The starting design is a nanobody that sits against a largely helical face of its target, a DUF433 domain-containing protein. All structures and outcomes here are computed predictions, not laboratory measurements.

Target sequence: MKIQVKHPYITVKQGICGGRPVVKGTRIPVWAIIGYYKKLNYPIEEILKQLPELSPAQIYDAFSFYYDHQKEIEEEIELNSDEGHWKKQPLRDEN

Starting design: QVQLQESGGGLVQAGGSLRLSCAASAAPISTLSMGWYRQAPGKERAAAAAATSPGGTYAADSVKGRFTISRDNAKNTVYLQMNSLKPEDTAVYYCAAMDRAGGFKLYWGQGTQVTVSS

This is the structural model for those sequences.
């Protein structure tokens, strides 16, 4: 299999976080990094303080990965969250 | 398992103030990364309001200078002081916390309604 490396700091490993995307060499999932930013309103420099083992390059690569895989990561946030009581109401979808 | 409970919401006139509280249980707030998240009526899109961690506090640009977040470790509670309220601040406000020590879980309160009348 040819390996395409678009996100050099992100990997999926069997037996780590159930096979979900993580930062290479850590158990930190991409969804958690996005959760800090989008759900807790942490600026990136504060995320670095909460996850001091990560470099800015790793954080920004996680964001890059998120924007390439938004639906997948947003589903993982929901799976690792108790958002059920405020989950979105029916959308206005006429088609 | 962390549990969060908001209180302090209500109806207030524009220009008024409210203070929201978020009481945490099952984990000390000193180990949690916490924030306030708001969702306007009928909208899926949410706007983050403010955040606090052991290392500092932050506010979104839309509320900077009007909202102040603080922690009381003794009461295990985070507060959101909301001043100079505007009708566009009307939303359900959720307290949220990331528990890294518990293997990365995102916890939410049940929400408290804030309604700002003109």
């Amino acid at each position: 299999m040819k390996i395409q490396v678009k996100h050099p700091y992100i990997t999926v490993k069997q037996g780590i976080c159930g096979g979900r995307p993580v930062v290479k060499g850590t158990r930190i999932p991409v969804w958690a990094i996005i959760g800090y930013y989008k759900k807790l309103n942490y600026p990136i420099e504060e995320i670095l303080k909460q996850l001091p083992e990560l470099s800015p390059a790793q954080i920004y690569d996680a964001f890059s990965f998120y924007y390439d895989h938004q639906k997948e990561i947003e589903e993982e946030i929901e799976l690792n969250s108790d958002e059920g009581h405020w989950k979105k109401q029916p959308l206005r979808d006429e088609n | 398992q962390v549990q969060l409970q908001e209180s302090g919401g209500g109806l207030v006139q524009a220009g008024g103030s409210l203070r929201l509280s978020c009481a945490a249980s099952a984990a000390p707030i000193s180990t949690l990364s916490m924030g306030w998240y708001r969702q306007a009526p009928g909208k899926e899109r949410a706007a983050a309001a403010a955040a606090t961690s052991p290392g500092g506090t932050y506010a979104a640009d839309s509320v900077k200078g009007r909202f102040t977040i603080s922690r009381d470790n003794a009461k295990n509670t985070v507060y959101l002081q909301m001043n100079s309220l505007k009708p566009e601040d009307t939303a359900v406000y959720y307290c949220a916390a990331m528990d890294r020590a518990g293997g990365f879980k995102l916890y939410w309160g049940q929400g408290t309604q804030v309604t700002v009348s003109s």

Residues are numbered sequentially along each chain, not by an antibody scheme. The binder's CDR1 and CDR2 loops meet the target around Y42, E46 and Q50, while CDR3 covers target W31, A32 and Y36 and runs alongside N80 to D82. Framework residues reach target K39 and W86. Each trial mutates the current lead, initially this design.

Problem: Trial 1 makes P28D, M98L and R100I. Binder P28 has no steady contact, M98 packs against target W31, A32, G35 and Y36, and R100 meets target Q50 and L51 and forms a salt bridge with E53. Is the variant predicted to hold on as well as before?

Solution: No, far less well, and no reliable pose emerges. Isoleucine cannot form the salt bridge and leucine is shorter than methionine, so either could contribute.

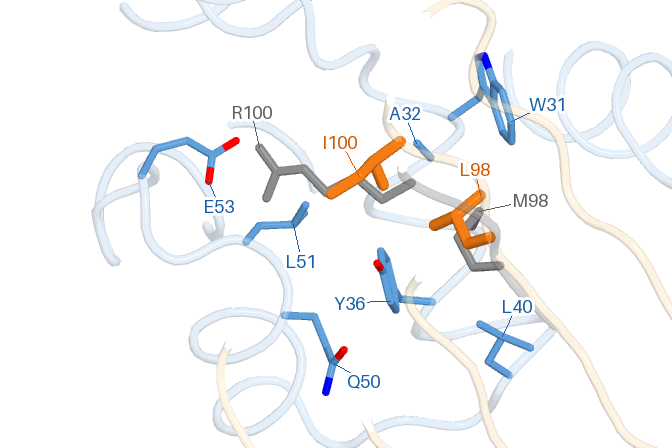
M98L and R100I near target W31, Y36 and E53, with old side chains gray, new ones orange and target residues blue. Here and below, any dashes link polar atoms that lie close in one sampled model; only those that persist from model to model count as bonds in the text.

Problem: Trial 2 makes G55E, Y58K and Y107R. Binder G55 grazes target E46, Y58 packs against P43 and E46 and hydrogen-bonds to the latter, and Y107 brushes D82. What do you predict for target engagement?

Solution: Probably stronger engagement, and this becomes the current lead. E55 has no steady contact, K58 skims target P43 and E45, and R107 only brushes D82. Binder K105 gains a hydrogen bond to target N80, while binder S53 loses one to Q50. Positive charges near acidic residues may help, but the contacts do not clearly explain the gain.

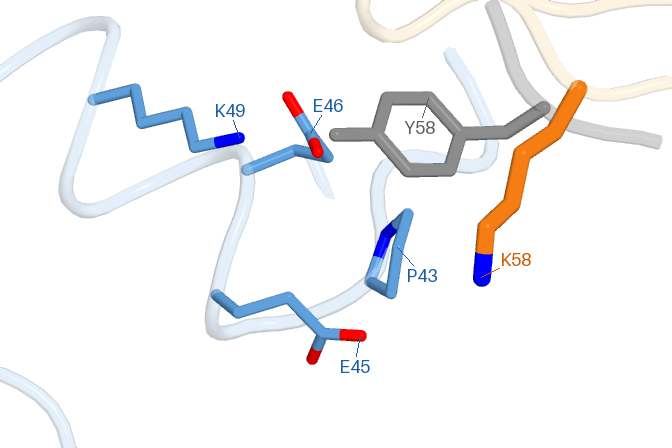
Y58K beside target P43, E45 and E46.

Problem: Trial 3 makes S33N, R100H and R107Y. Binder S33 lies against target Y36 and Y42 and hydrogen-bonds to Q50, R100 pairs with E53, and R107 grazes D82. Is this a better, worse or equivalent predicted binder?

Solution: A much worse predicted binder, with no dependable pose. Tyrosine already served at 107 in the starting design, so suspicion falls on the larger asparagine and the short, mostly neutral histidine.

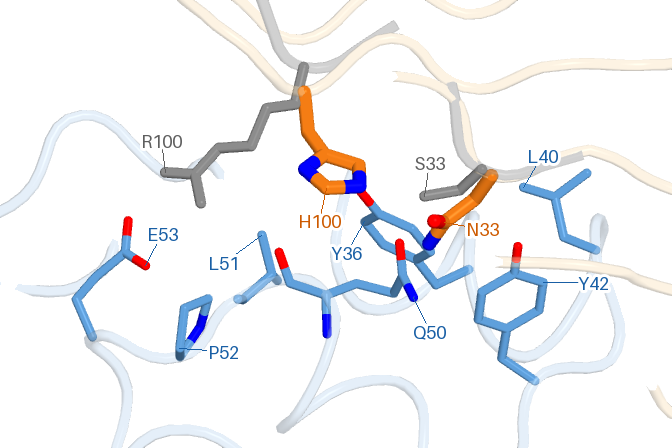
S33N and R100H laid onto the lead's pose, near target Y36, Q50 and E53.

Problem: Trial 4 makes S33A, T52A and L106P. Binder S33 hydrogen-bonds to target Q50, and T52 skims Y42 and Q50. Binder L106 packs against target K39, L40 and S81, its backbone hydrogen-bonding to those of N80 and D82. Does predicted affinity rise or fall?

Solution: Predicted affinity falls sharply, and the binder cannot be placed with confidence. Proline lacks the amide hydrogen used in backbone pairing, and alanine lacks serine's hydroxyl, so two attachments may suffer together.

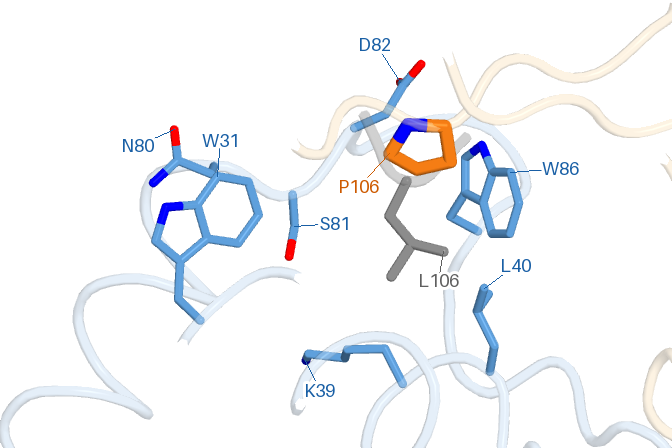
L106P among target K39, L40, N80 and D82.

Problem: Trial 5 makes T52A and L106G. Binder T52 lightly touches target Y42 and Q50, while L106 rests against K39, L40 and S81. Is the binder likely to be stickier?

Solution: No, it is predicted to be far less sticky, without a trustworthy pose. Glycine can still form backbone hydrogen bonds, which suggests that leucine's packing or lower flexibility matters too, though T52A may share the blame.

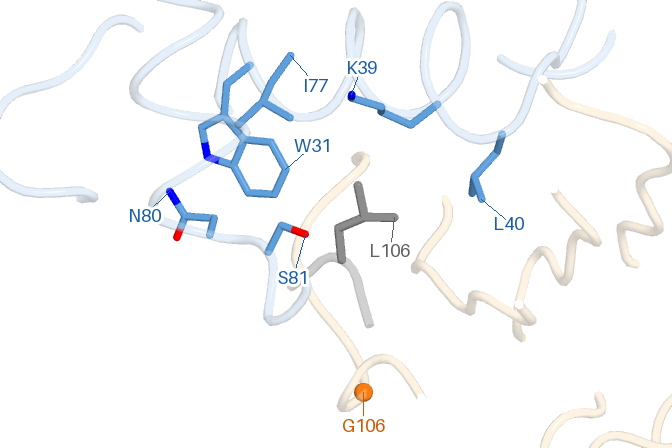
L106G laid onto the lead's pose, beside target K39, L40 and S81.

Problem: Trial 6 makes R100K, F104Y and R107A. Binder R100 meets target L51 and E53, F104 nestles among I28, P29, W31, A32 and L51, and R107 brushes D82. Does the modelled grip hold up?

Solution: No, the predicted grip is much weaker and the pose is uncertain. Even conservative mutations can be costly: lysine keeps the charge but not arginine's reach, and tyrosine may push a hydroxyl into a greasy patch.

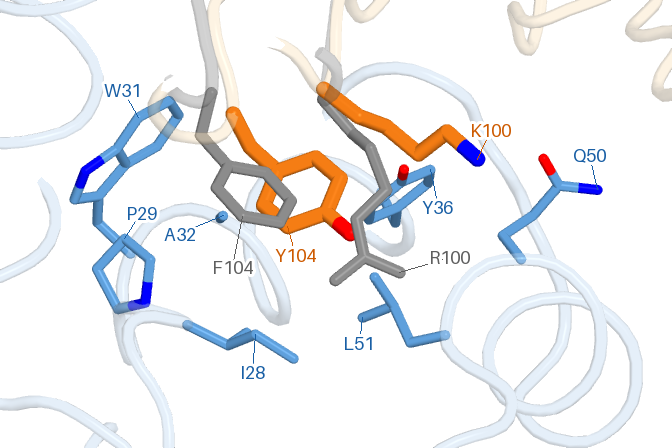
F104Y and R100K laid onto the lead's pose, near target I28, W31 and L51.

Problem: Trial 7 makes S33W, G56Q and R100F. Binder S33 sits against target Y36 and Y42, G56 grazes E46, and R100 pairs with E53. What consequence for engagement do you predict?

Solution: Probably much weaker engagement, with no convincing pose. Tryptophan may be too bulky for serine's place, and phenylalanine offers the target's glutamate no charge.

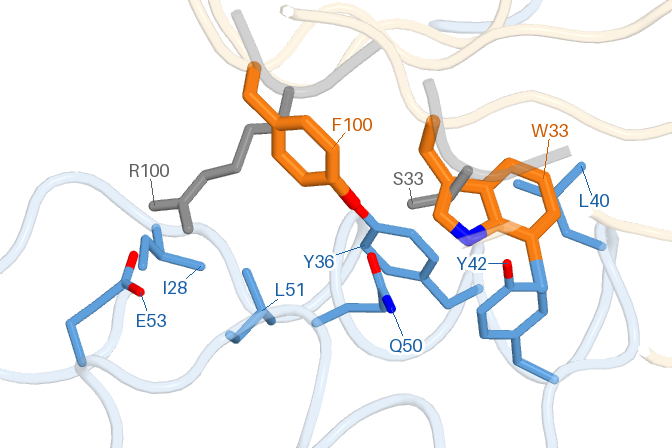
R100F and S33W near target Y36, Y42 and E53.

Problem: Trial 8 makes S33G, M98F and L106E. Binder S33 hydrogen-bonds to target Q50, M98 covers W31, A32, G35 and Y36, and L106 meets K39, L40 and S81. Do you expect a better, worse or equivalent binder?

Solution: A far worse predicted binder, lacking a reliable pose. Glutamate might seem to suit target K39, but it also puts charge against nonpolar L40. With three contact residues changed, the cause stays open.

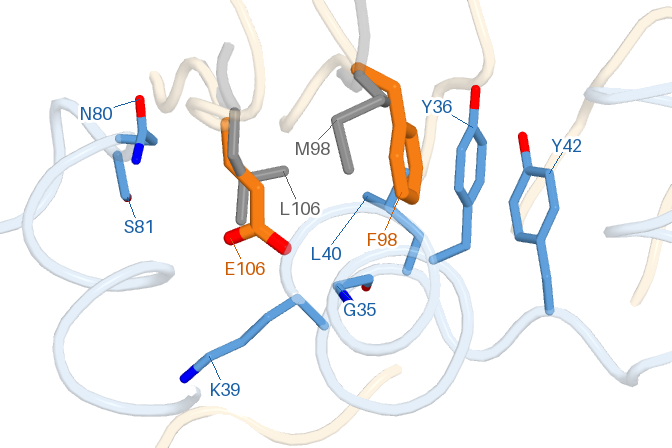
M98F and L106E laid onto the lead's pose, near target Y36, K39 and L40.

Problem: Trial 9 makes A51W, K58W and A96I. All three binder residues make only glancing contacts: A51 with target Y42, K58 with P43 and E45, and A96 with L40. Does the variant gain or lose predicted affinity?

Solution: It loses a great deal of predicted affinity. W51 packs against target Y42 and E46, and I96 against L40, while W58 finds no steady partner. But the pose shifts: binder S33 leaves target Y36, M98 leaves A32, and M34 loses its backbone hydrogen bond to Y42. The added bulk seems to displace existing contacts.

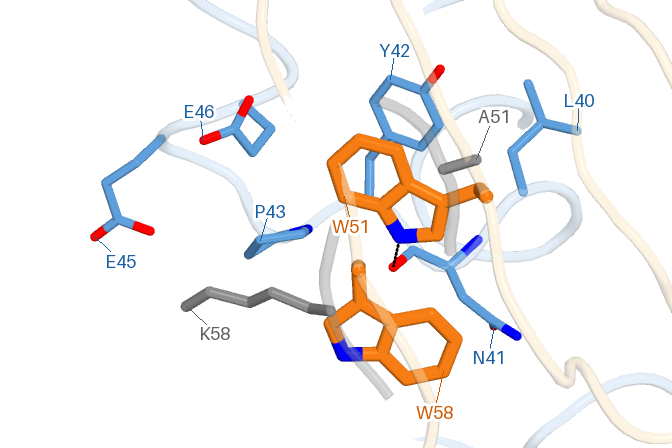
A51W and K58W near target Y42, P43 and E46.

Problem: Trial 10 makes R100T and G103P. Binder R100 lies against target L51 and pairs with E53, while G103 has no steady contact. Is this likely to make the binder stickier?

Solution: No, likely much less sticky, and the predicted placement is unreliable. Threonine cannot supply the salt bridge, and proline may bend the loop just before binder F104.

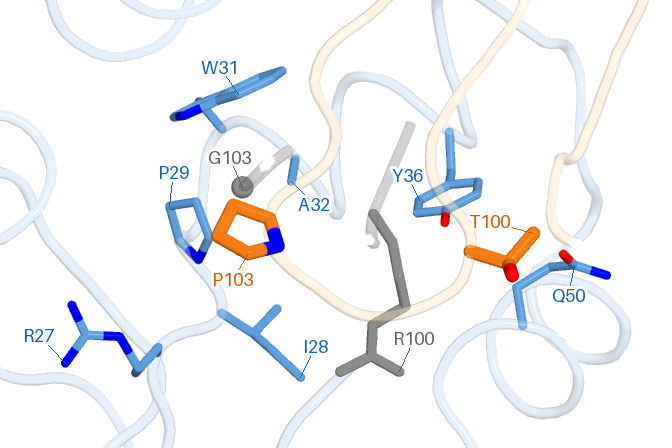
R100T and G103P laid onto the lead's pose, near target I28, P29 and Y36.

Problem: Trial 11 makes S33T and F104H. Binder S33 meets target Y36, Y42 and Q50, and F104 covers I28, P29, W31, A32 and L51. Is the variant expected to hold on as well?

Solution: No, its predicted hold is far poorer, with no settled pose. Histidine's polar ring probably suits this hydrophobic patch badly, although threonine's extra methyl could also crowd its neighbours.

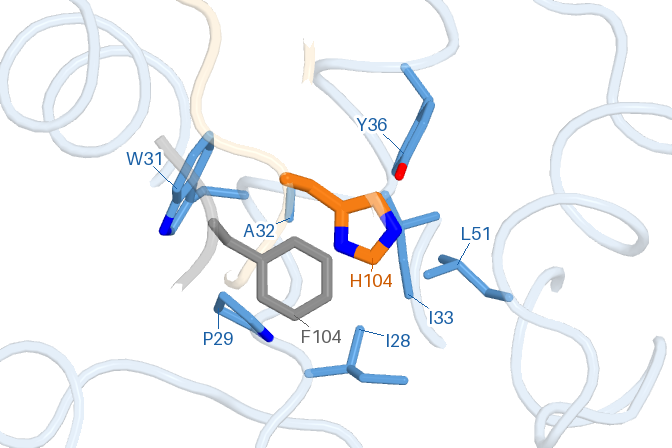
F104H laid onto the lead's pose, among target I28, W31 and L51.

Problem: Trial 12 makes A50I and R107H. Binder A50 just reaches target N41, and R107 grazes D82. What do you predict for engagement?

Solution: Probably stronger engagement, so this becomes the current lead, keeping G55E and Y58K. I50 now packs against target Y42, and H107 both packs against and hydrogen-bonds to D82. Each seems to turn a glancing contact into a fitted one, though their shares cannot be separated.

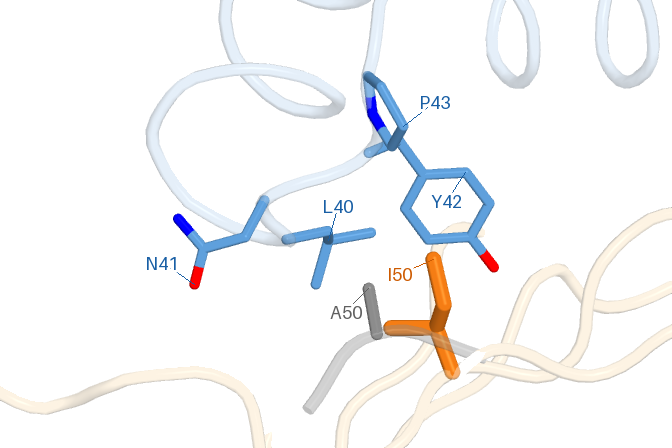
A50I beside target N41, Y42 and P43.

Problem: Trial 13 makes R100H and L106M. Binder R100 pairs with target E53, and L106 packs against K39, L40 and S81. Is the predicted binder better, worse or equivalent?

Solution: Much worse by prediction, and no pose is dependable. Methionine stays hydrophobic but lacks leucine's branched shape, while histidine probably cannot maintain the salt bridge.

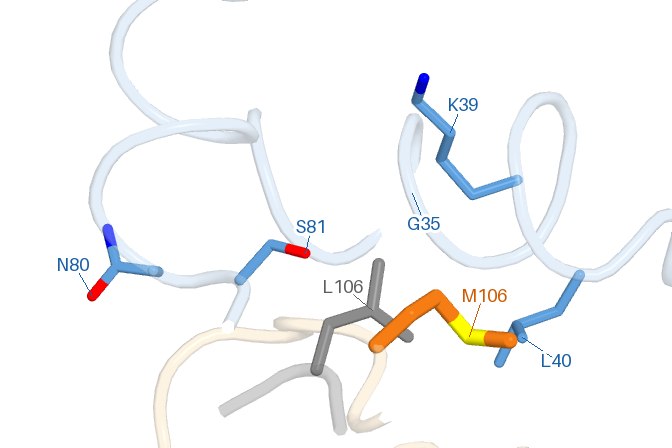
L106M laid onto the lead's pose, near target K39, L40 and S81.

Problem: Trial 14 makes S33A, R100T and K105T. Binder S33 now hydrogen-bonds to both target Y36 and Q50, R100 meets L51 and E53, and K105 skims W31 and N80. Is predicted affinity gained or lost?

Solution: Predicted affinity drops steeply. A33 still packs against target Y36 and Y42 but forms no hydrogen bonds, T100 only grazes Y36, and T105 touches as lightly as lysine did. The pose shifts, bringing binder Y37 onto target K39 and binder A48 onto N41, but taking I50 off Y42. The missing polar links plausibly let the binder slide.

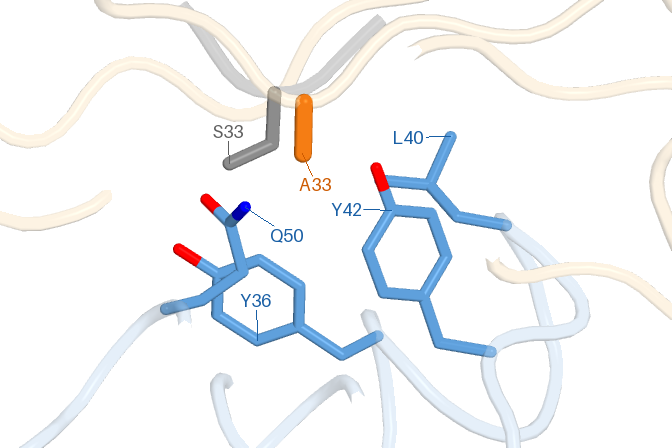
S33A beside target Y36, Y42 and Q50.

Problem: Trial 15 makes S33A, M98F and R100T. Binder S33 bonds to target Y36 and Q50, M98 covers W31, A32, G35 and Y36, and R100 pairs with E53. Would you expect a stickier binder?

Solution: No, likely far less sticky. F98 trades target G35 for L40 and T100 packs against Y36, but the salt bridge and serine's hydrogen bonds are gone. Binder F104 also leaves target L51, and W108 loses a backbone hydrogen bond to D82. Extra nonpolar packing apparently does not compensate.

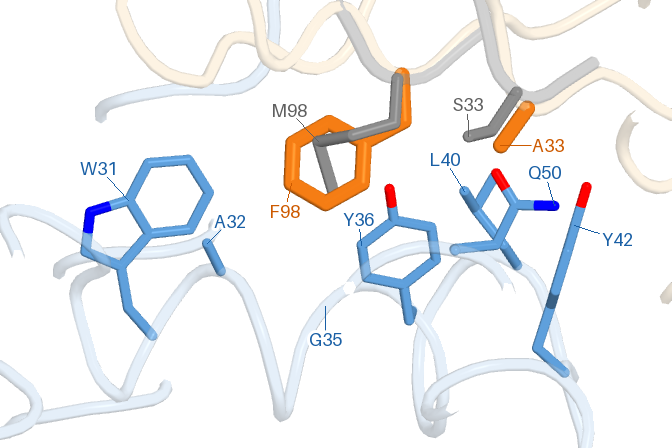
M98F and S33A near target W31, Y36 and Y42.

Problem: Trial 16 makes S33G, R100G and F104W. Binder S33 meets target Y36, Y42 and Q50, R100 meets L51 and E53, and F104 covers the patch around I28 and W31. Does the predicted hold stay as good?

Solution: No, it is predicted to hold on less well, though the drop is not drastic. G33 makes only faint contacts and G100 no steady ones, while W104 keeps all of phenylalanine's partners and adds target Y36. The larger ring may partly offset the losses, but it is not tested alone.

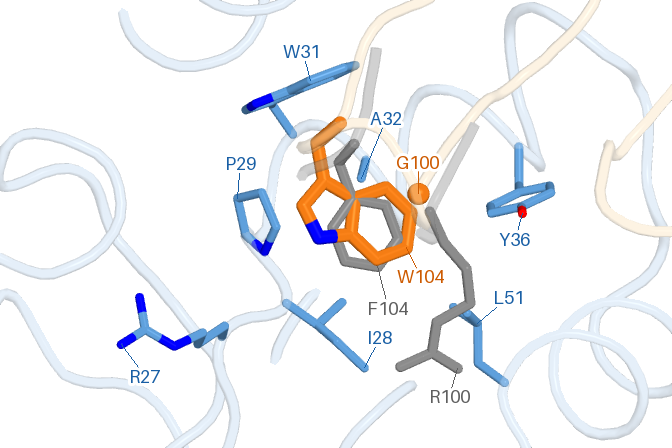
F104W and R100G near target I28, W31, Y36 and L51.

Problem: Trial 17 makes I50A and L106F. Binder I50 rests on target Y42, and L106 on K39, L40 and S81. What is the predicted effect on engagement?

Solution: Probably much weaker engagement. F106 keeps leucine's partners and backbone hydrogen bonds, but A50 has no steady contact. The pose shifts: binder Y37 gains target K39, Y94 leaves W86, and S33 loses its hydrogen bond to Y36. Lost support at 50 or extra bulk at 106 could be responsible.

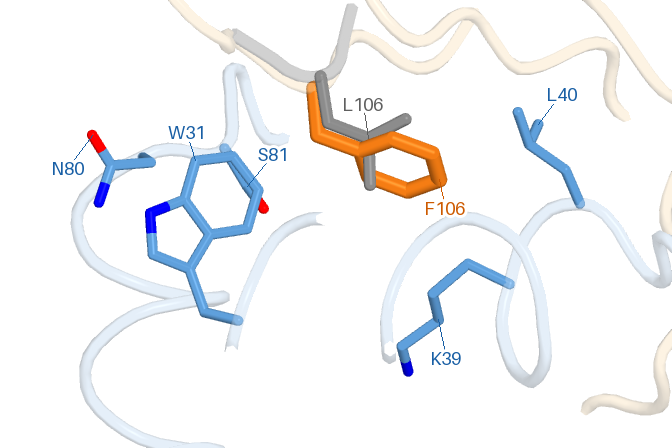
L106F among target K39, L40 and S81.

Problem: Trial 18 makes S53Y, M98Q and L106N. Binder S53 brushes target E46 and Q50, M98 covers the patch around W31 and Y36, and L106 meets K39 and L40. Do you predict a better, worse or equivalent binder?

Solution: A far worse predicted binder, in a different pose. Y53 takes over the patch around target W31, hydrogen-bonding to its backbone, while Q98 moves to W86 and N106 bonds to Q89. Making two hydrophobic residues polar probably undermines the original arrangement.

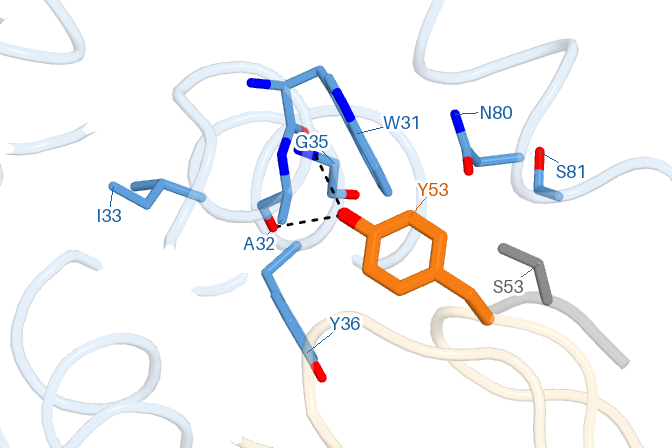
S53Y near target W31, A32 and Y36, with the old binder laid onto the new pose.

Problem: Trial 19 makes I50M and M98L. Binder I50 packs against target Y42, and M98 against W31, A32, G35 and Y36. Does the variant gain or lose predicted affinity?

Solution: It loses predicted affinity. M50 keeps target Y42 and adds P43, but L98 packs only against Y36 and L40. Losing methionine's reach to W31, A32 and G35 is the likelier cause.

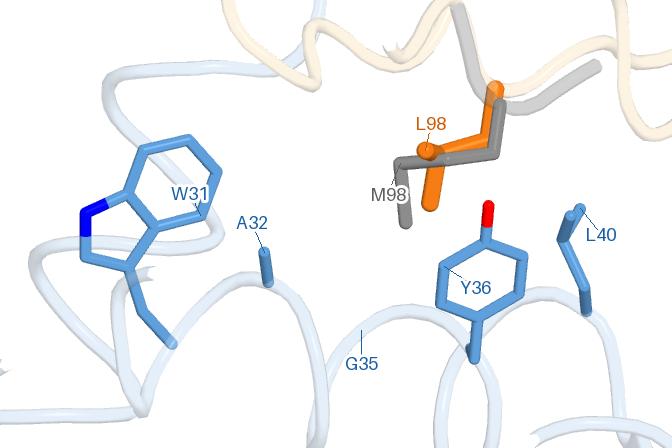
M98L near target W31, A32, Y36 and L40.

The best design overall comes from trial 12 and differs from the start by A50I, G55E, Y58K and Y107H. It is predicted to bind better, with a confidently modelled interface.

Final design: QVQLQESGGGLVQAGGSLRLSCAASAAPISTLSMGWYRQAPGKERAAAAIATSPEGTKAADSVKGRFTISRDNAKNTVYLQMNSLKPEDTAVYYCAAMDRAGGFKLHWGQGTQVTVSS

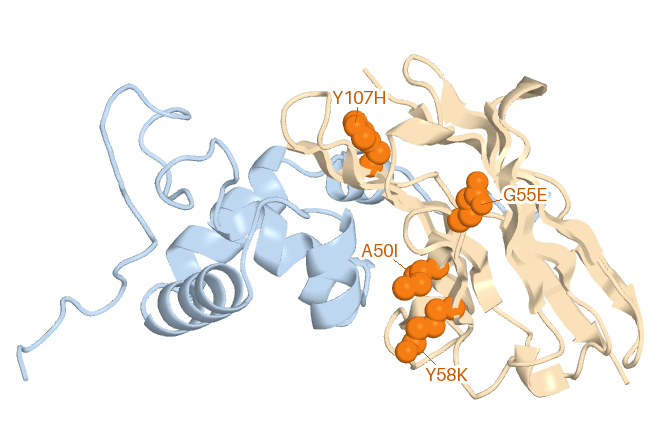
The final complex, target pale blue and binder pale orange, with side chains that differ from the start as orange spheres.

Because mutations always come in groups, preferences at single positions are inferences. The predictions favor a hydrophobic centre: long, flexible M98 across target W31, A32 and Y36, a nonpolar aromatic at binder 104 against target I28, P29 and L51, and L106 against target K39 and L40, its backbone paired with N80 and D82.

Around that centre, they favor small, hydroxyl-bearing S33 for target Y36 and Q50, R100 for target E53, I50 against target Y42, and H107 at target D82, with binder Y94 and W108 resting on target W86. They disfavor polar or charged residues in the centre, proline or glycine at 106, loss of the salt bridge, and bulk that shifts the pose. The predicted gains come from changing peripheral positions while leaving the centre intact.